User: How does a small helical binder hold on to a site where greasy side chains sit right beside charged ones? The target is a post-transcriptional regulator from Bacillales, possibly just one domain of it.

Target: MNVGHEYDRFRTLVKPALESKLNEFRLLGYEKITEQELWDFLTKKKWKKVREEIHLYQIVQEILSVQVNEYMNFATVEAFKLTDFDINSEESRKELLK

Starting binder: SIKEIIKKLKPKAEELEDLIEEYERKIEEVEKKKEGSEEEEEILDQLYVYLIVAEHELRKAKEMIKKLEEEEEEEEEEEQ

In silico complex, binder last:
Amino acid sequence: MNVGHEYDRFRTLVKPALESKLNEFRLLGYEKITEQELWDFLTKKKWKKVREEIHLYQIVQEILSVQVNEYMNFATVEAFKLTDFDINSEESRKELLK
Amino acid sequence: SIKEIIKKLKPKAEELEDLIEEYERKIEEVEKKKEGSEEEEEILDQLYVYLIVAEHELRKAKEMIKKLEEEEEEEEEEEQ
């Protein structure tokens, strides 16, 4: 079950910034990162705490500021949550079967 | 090669400079009418999003060109 994020209302408006960042990732060799995966990183990691007064241009600037290593660190941690690392493979199987 | 990459990036940077000027002109045109409608505010928001993105892309292209020109210069010095 995915819970919405307060900034989801801006997603369509800032799509040019998302596309620019995704193209930047592709030029660096990260061709399989999707818009949804980038949005998940932004909402779950970068925007854990929302500002009281946020403007469209600030959201654009924050999207454009993302470095690929920031995203890759997040994606690595998320992958560990799903597989539960080699040490706890039994636990990972239980999570998948739920 | 480094020279071939630079040859592709310089025209891209020039295109981005032209786009930025075009977005700036369109913003001035909409603001000059001074109608202040909600539709005009939405158009201005969209234009500013594209402008900010184009400025970012131009900055990144210029940084890459500079980095590649420095690498090309270093290779020439090592070949001497």

Model: It has to cover the nonpolar surface while leaving polar groups with partners or water. Here the binder's second helix lies across target helices bearing P16, A17, L56, Y57, V60 and L64, with the target's S20, K21 and E24 alongside. All structures and binding effects discussed here are computed, not measured. Each step makes swaps in the template, meaning the best binder so far.

User: The first step is V49→L/Y50→Q/V53→L. In the starting binder, V49 rests on the target's P16, L56 and V60, Y50 on P16, and V53 on P16 and A17. What happens?

Model: Predicted binding is much weaker, and no reliable pose emerges. The larger leucines may crowd the interface, but any of the swaps could be responsible. The starting binder remains the template.

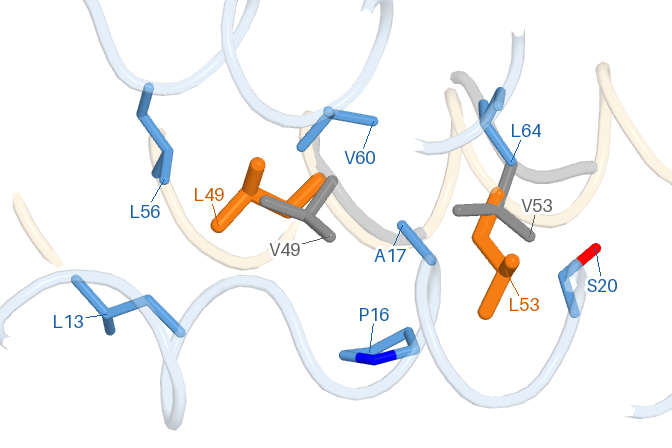
V49→L and V53→L overlaid on the earlier pose near target P16, A17, L56 and V60, with old side chains gray, new ones orange and target residues blue. Dashes in these pictures mark polar contacts in a single prediction; only those that persist from model to model count as bonds in the text.

User: What about E76→G? That glutamate, near the binder's C-terminus, has no steady target contact.

Model: The prediction is essentially unchanged. Glycine makes no contact either, and although it tends to loosen helices, that probably matters little out here. The swap is not kept.

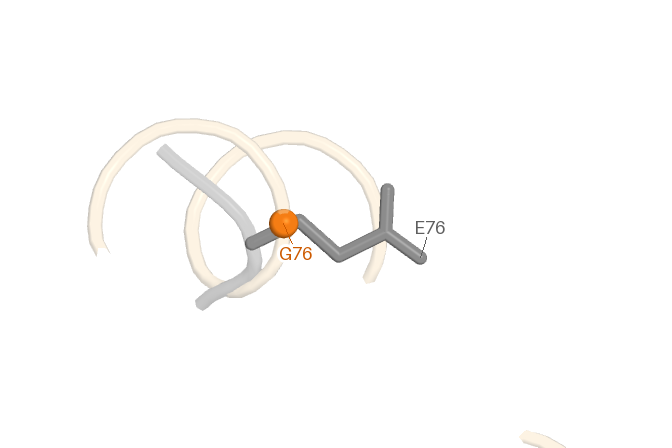
E76→G, with the old binder overlaid on the new pose and no target residue nearby.

User: Next is D45→S/V49→M/I52→L. The binder's D45 lies against target L56, V49 against P16, L56 and V60, and I52 against Y57 and V60.

Model: This comes out far behind in the prediction, without a dependable placement, so the template stays. Methionine and leucine are still hydrophobic, which suggests that shape may matter, though the loss of aspartate could also contribute.

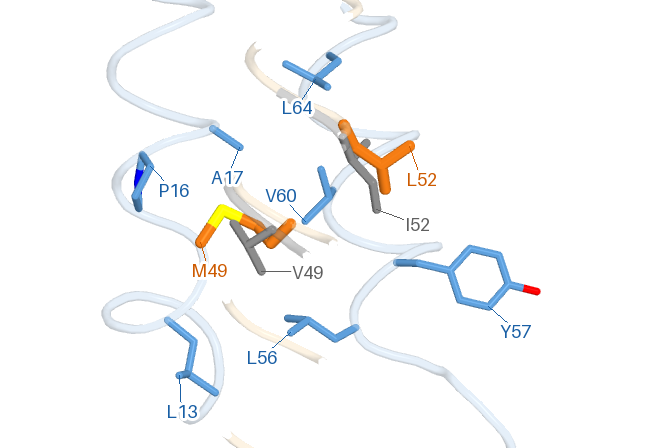
V49→M and I52→L with target P16, L56, Y57 and V60.

User: And E38→P/H56→Y? The binder's E38, early in the second helix, has no lasting contact, while its H56 leans on target L64.

Model: Predicted binding is stronger, and this becomes the template. Y56 keeps the L64 contact and adds hydrogen bonds to the target's K21 and E24. Tyrosine suits such a boundary, with a ring for the leucine and a hydroxyl that can both donate and accept hydrogen bonds. It is the likelier contributor, but P38, though off the target, might help define the start of the helix.

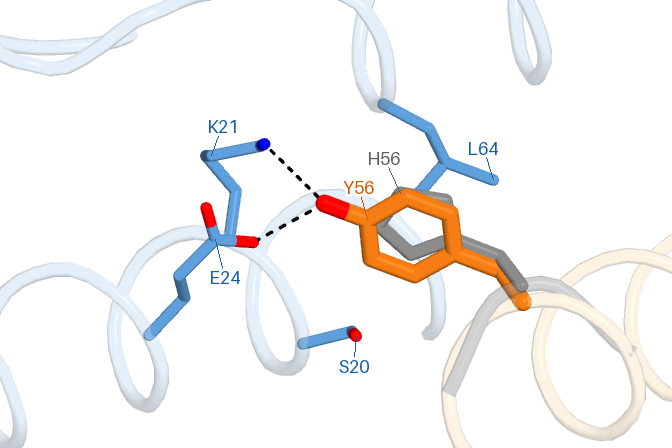
H56→Y with target S20, K21, E24 and L64.

User: E22→S changes the binder's first helix, at a position with no steady target contact. How does it fare?

Model: It comes out level in the prediction and is not adopted. Serine also stays clear of the target, so the interface presumably has little to gain or lose.

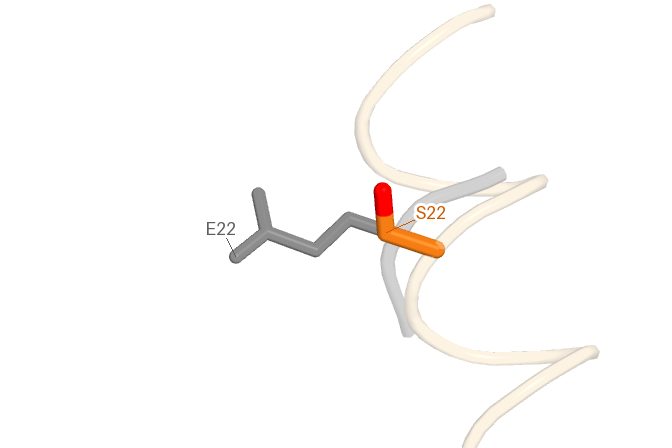
E22→S, with no target residue close enough to draw.

User: Now D45→E/V49→E. The binder's D45 touches target L56, and V49 sits among P16, L56 and V60.

Model: Much weaker binding is predicted, and the pose becomes uncertain. Glutamate at 49 would put a charge among nonpolar side chains, a plausible cost, although the longer acid at 45 is not tested separately. The template stands.

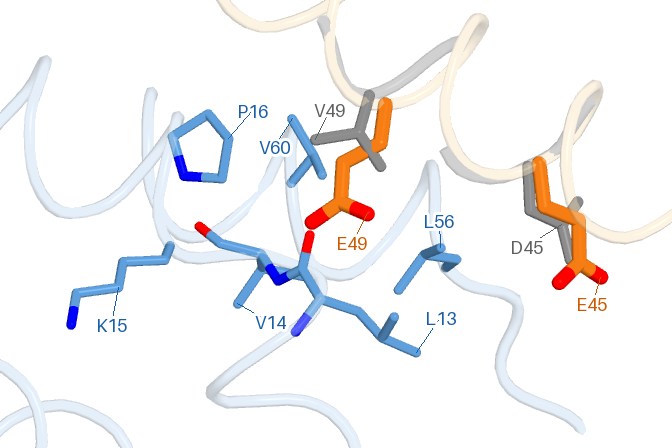
D45→E and V49→E overlaid on the earlier pose near target L13, P16, L56 and V60.

User: What does V53→I do alone? The binder's valine meets target P16 and A17.

Model: It falls behind in the prediction, so valine stays. Isoleucine reaches the same residues, but the binder's V49 loses its contact with P16. The extra carbon may prop the helix away from the target.

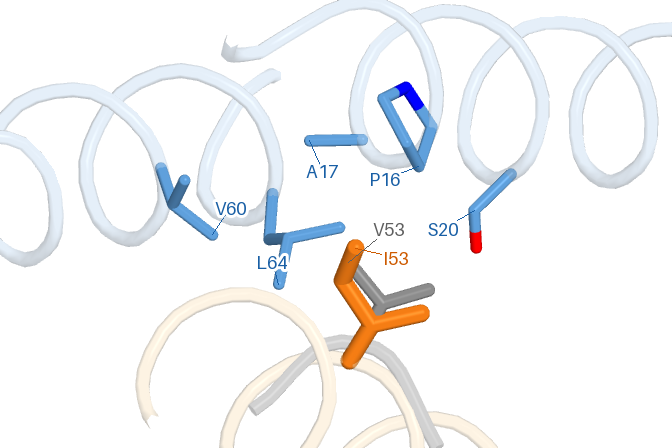
V53→I with target P16, A17, S20 and V60.

User: Then E35→D/E40→A/E76→G. The binder's E35 is in the loop and the others are in the second helix, none steadily touching the target.

Model: Predicted binding holds about where it was, and the template is unchanged. The replacements make no steady contacts either, so these positions appear fairly tolerant.

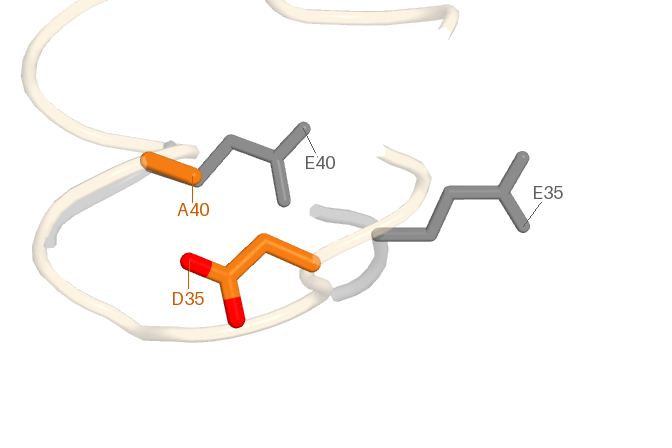
E35→D and E40→A, with the old binder overlaid on the new pose and no target residue nearby.

User: How about V49→I/I52→V/E57→L? The binder's V49 and I52 together cover target P16, L56, Y57 and V60, and E57 hydrogen-bonds to S20.

Model: The variant lands far behind in the prediction, with no trustworthy pose, and is dropped. It reshapes the hydrophobic patch and removes a hydrogen-bond acceptor at once, and either could explain the loss.

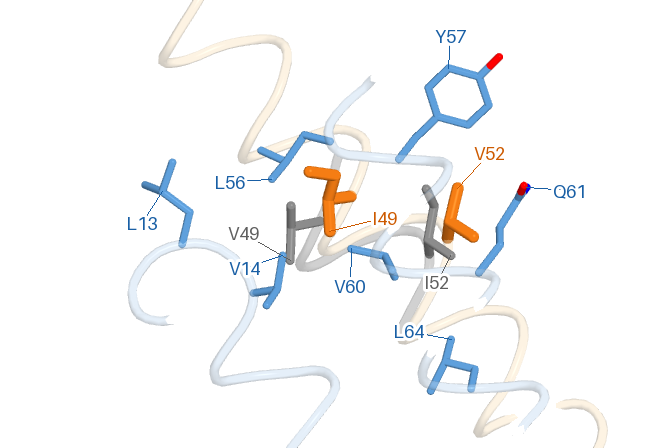
V49→I and I52→V overlaid on the earlier pose near target L56, Y57 and V60.

User: The next step is V49→L/Y50→I/Y56→H. The binder's V49 contacts target P16, L56 and V60, Y50 contacts P16, and Y56 engages K21, E24 and L64.

Model: Predicted binding is far weaker, and the binder finds no settled position. Returning to histidine probably gives up the tyrosine's hydrogen bonds, while leucine at 49 is shared with the first step. Neither is isolated here, and the template stays.

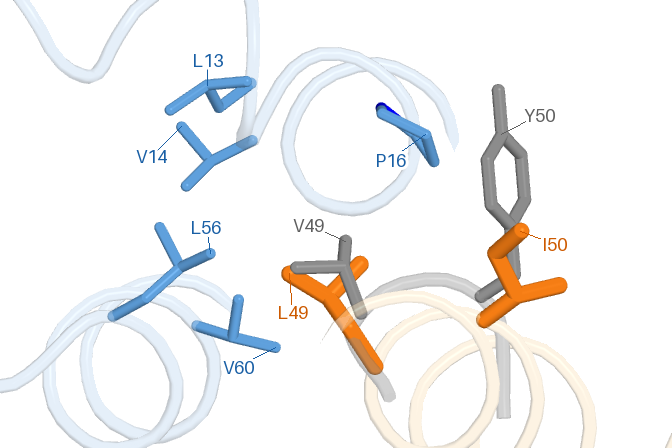
V49→L and Y50→I with target L13, P16, L56 and V60.

User: What of Y50→R by itself? The binder's tyrosine lies on target P16.

Model: Arginine comes out ahead in the prediction and joins the template. It also lies on P16, so the contacts do not explain the gain. Perhaps its long stem covers the proline while its charged tip stays in water.

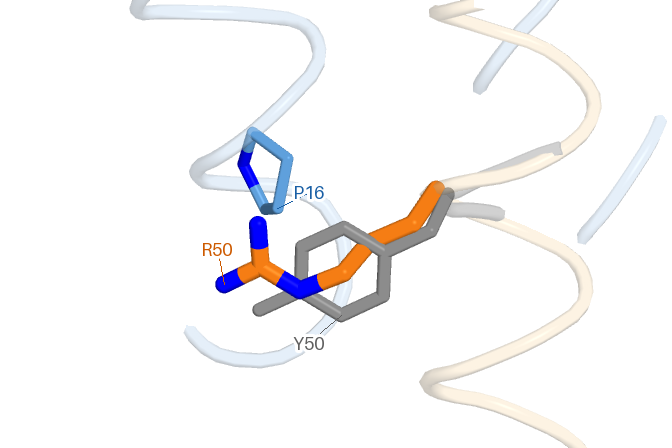
Y50→R with target P16.

User: And E57→L alone, replacing the binder glutamate that hydrogen-bonds to target S20?

Model: Predicted binding becomes much weaker, with no reliable pose. Leucine cannot partner the serine hydroxyl, so this polar contact probably helps locate the helix. E57 is retained.

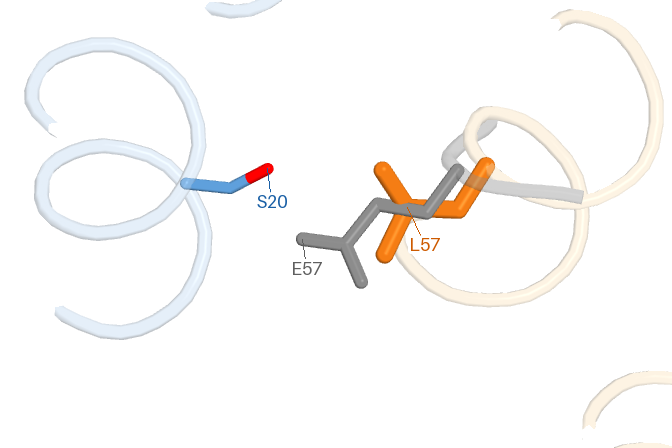
E57→L with target S20.

User: Now V49→L alone, where the binder's valine nestles against target P16, L56 and V60.

Model: It trails the template by a wide margin in the prediction, and its placement is uncertain. Valine branches close to the backbone, whereas leucine carries its bulk farther out, where there may be no room. This swap could account for much of the loss in the earlier combinations containing it. V49 stays.

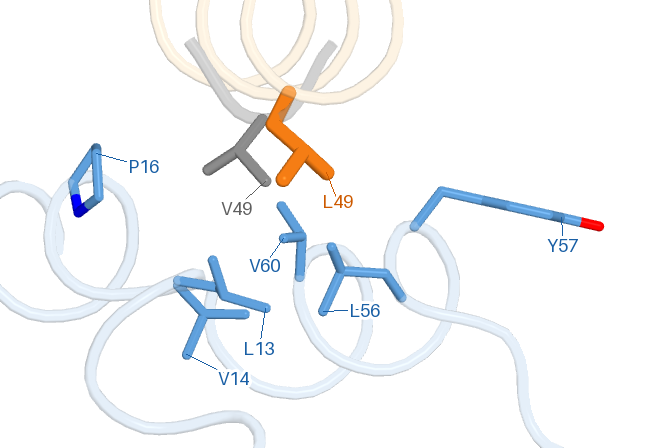
V49→L with target P16, L56, Y57 and V60.

User: What about R50→I, where the binder's arginine rests on target P16?

Model: Weaker binding is predicted, so arginine remains. Isoleucine still touches P16, which suggests that simply being more hydrophobic is no advantage here. A longer side chain with a polar end may fit better.

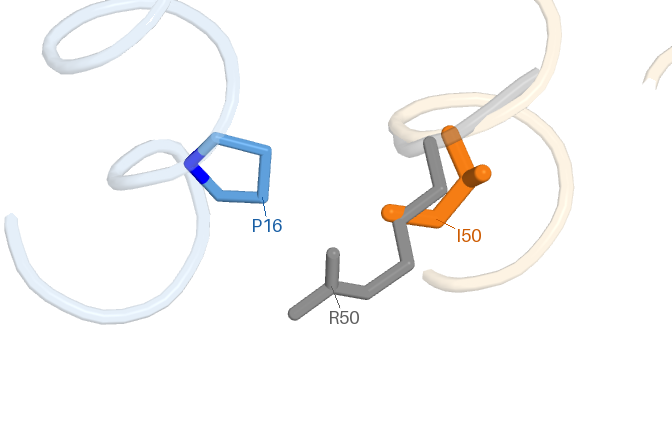
R50→I with target P16.

User: Next comes E40→A/D45→N/Y48→E. The binder's D45 contacts target L56, while E40 and Y48 have no steady partners.

Model: Predicted binding is stronger, and all of these swaps enter the template. N45 reaches the target's L13 as well as L56, E48 grazes L56 and Y57, and A40 stays off the target. A neutral amide may sit beside leucines more comfortably than a charged aspartate. E40→A was part of an earlier neutral step, which points toward 45 or 48 without separating them.

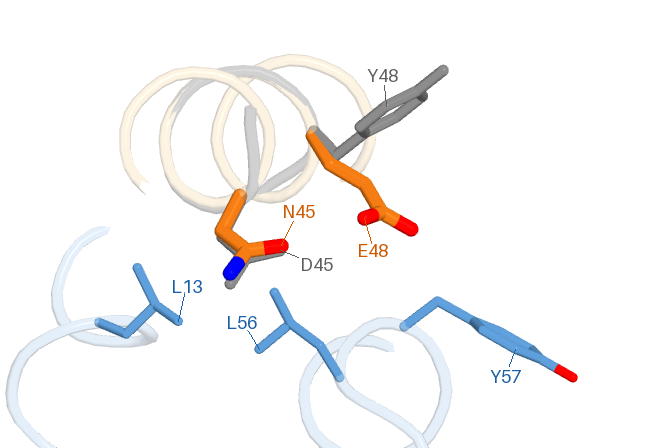
D45→N and Y48→E with target L13, L56 and Y57.

User: And N45→S/Q46→D/V49→L? The binder's N45 lies on target L13 and L56, Q46 brushes L13, and V49 meets P16, L56 and V60.

Model: This finishes far behind in the prediction and is discarded. S45 only skims L56, D46 has no steady contact, and L49 keeps L56 and V60 but trades P16 for V14. Leucine again seems a poor fit, and reduced coverage of L13 may add to the cost.

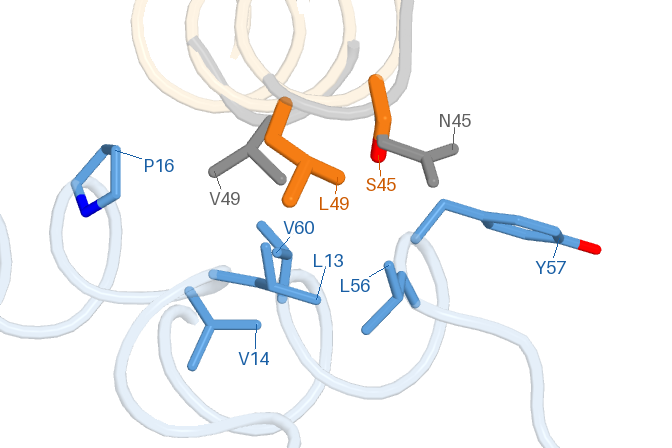
N45→S and V49→L with target L13, V14, P16, L56 and V60.

User: Then E48→K/V49→I/I52→L. The binder's E48 lightly touches target L56 and Y57, V49 contacts P16, L56 and V60, and I52 contacts Y57 and V60.

Model: Predicted binding is weaker, so the template holds. I49 keeps valine's partners and adds L13, L52 keeps isoleucine's, and K48 has no steady contact. Touching more residues need not mean fitting better, though the charge reversal at 48 could also be responsible.

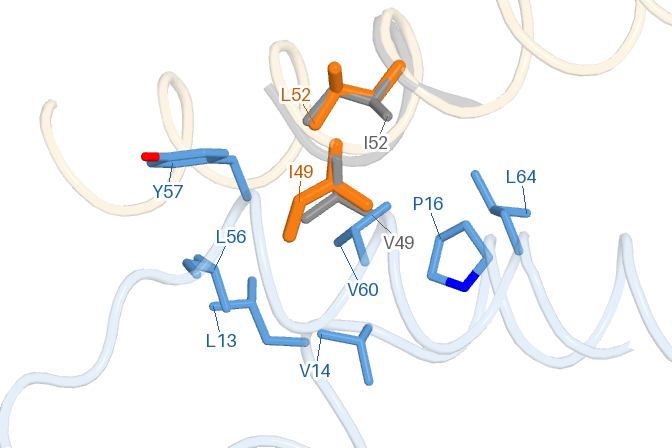
V49→I and I52→L with target L13, P16, L56, Y57 and V60.

User: What about M64→A/E72→L, both in the binder's second helix and without steady target contacts?

Model: The prediction shows no real change, and the swaps are not kept. Neither new residue engages the target. The binder's V49 picks up L13, apparently to little effect.

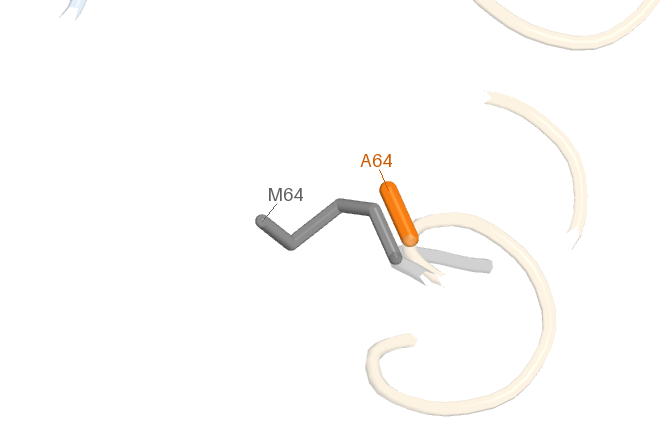
M64→A, with no target residue close enough to draw.

User: Which design is best overall?

Model: It is the template carrying E38→P/E40→A/D45→N/Y48→E/Y50→R/H56→Y. Its predicted binding is much stronger than the starting binder's, and its interface is modelled with confidence.

Final binder: SIKEIIKKLKPKAEELEDLIEEYERKIEEVEKKKEGSPEAEEILNQLEVRLIVAEYELRKAKEMIKKLEEEEEEEEEEEQ

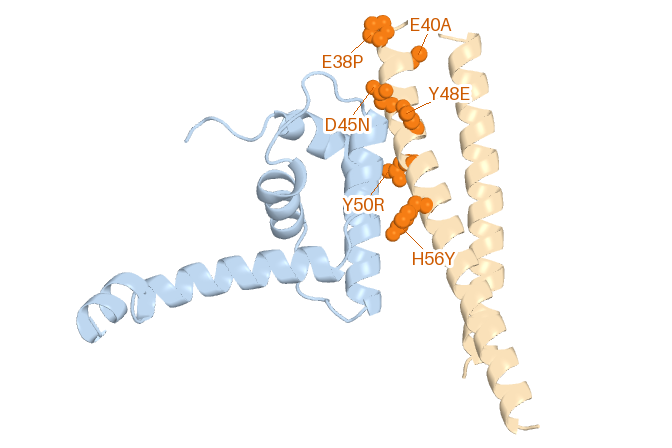
The final complex, with the target pale blue, the binder pale orange and side chains that differ from the start as orange spheres.

User: So what does this target want from a binder?

Model: The predictions favor a helix with compact hydrophobic side chains, branched near the backbone, at its center: V49 against target P16, L56 and V60, I52 against Y57 and V60, and V53 against A17. The evidence for I52 is less direct, since it changes only in combinations.

Around that center, they favor polar groups suited to their neighbors. The binder's E57 hydrogen-bonds to target S20, Y56 links K21 and E24 while covering L64, R50 lies over P16, and neutral N45 sits beside L13 and L56. The support for Y56 and N45 also comes from combined swaps.

They disfavor leucine at 49, extra bulk at 53, isoleucine in place of R50, leucine in place of E57, and probably a charge at 49. Swaps made only away from the interface leave predicted binding about the same.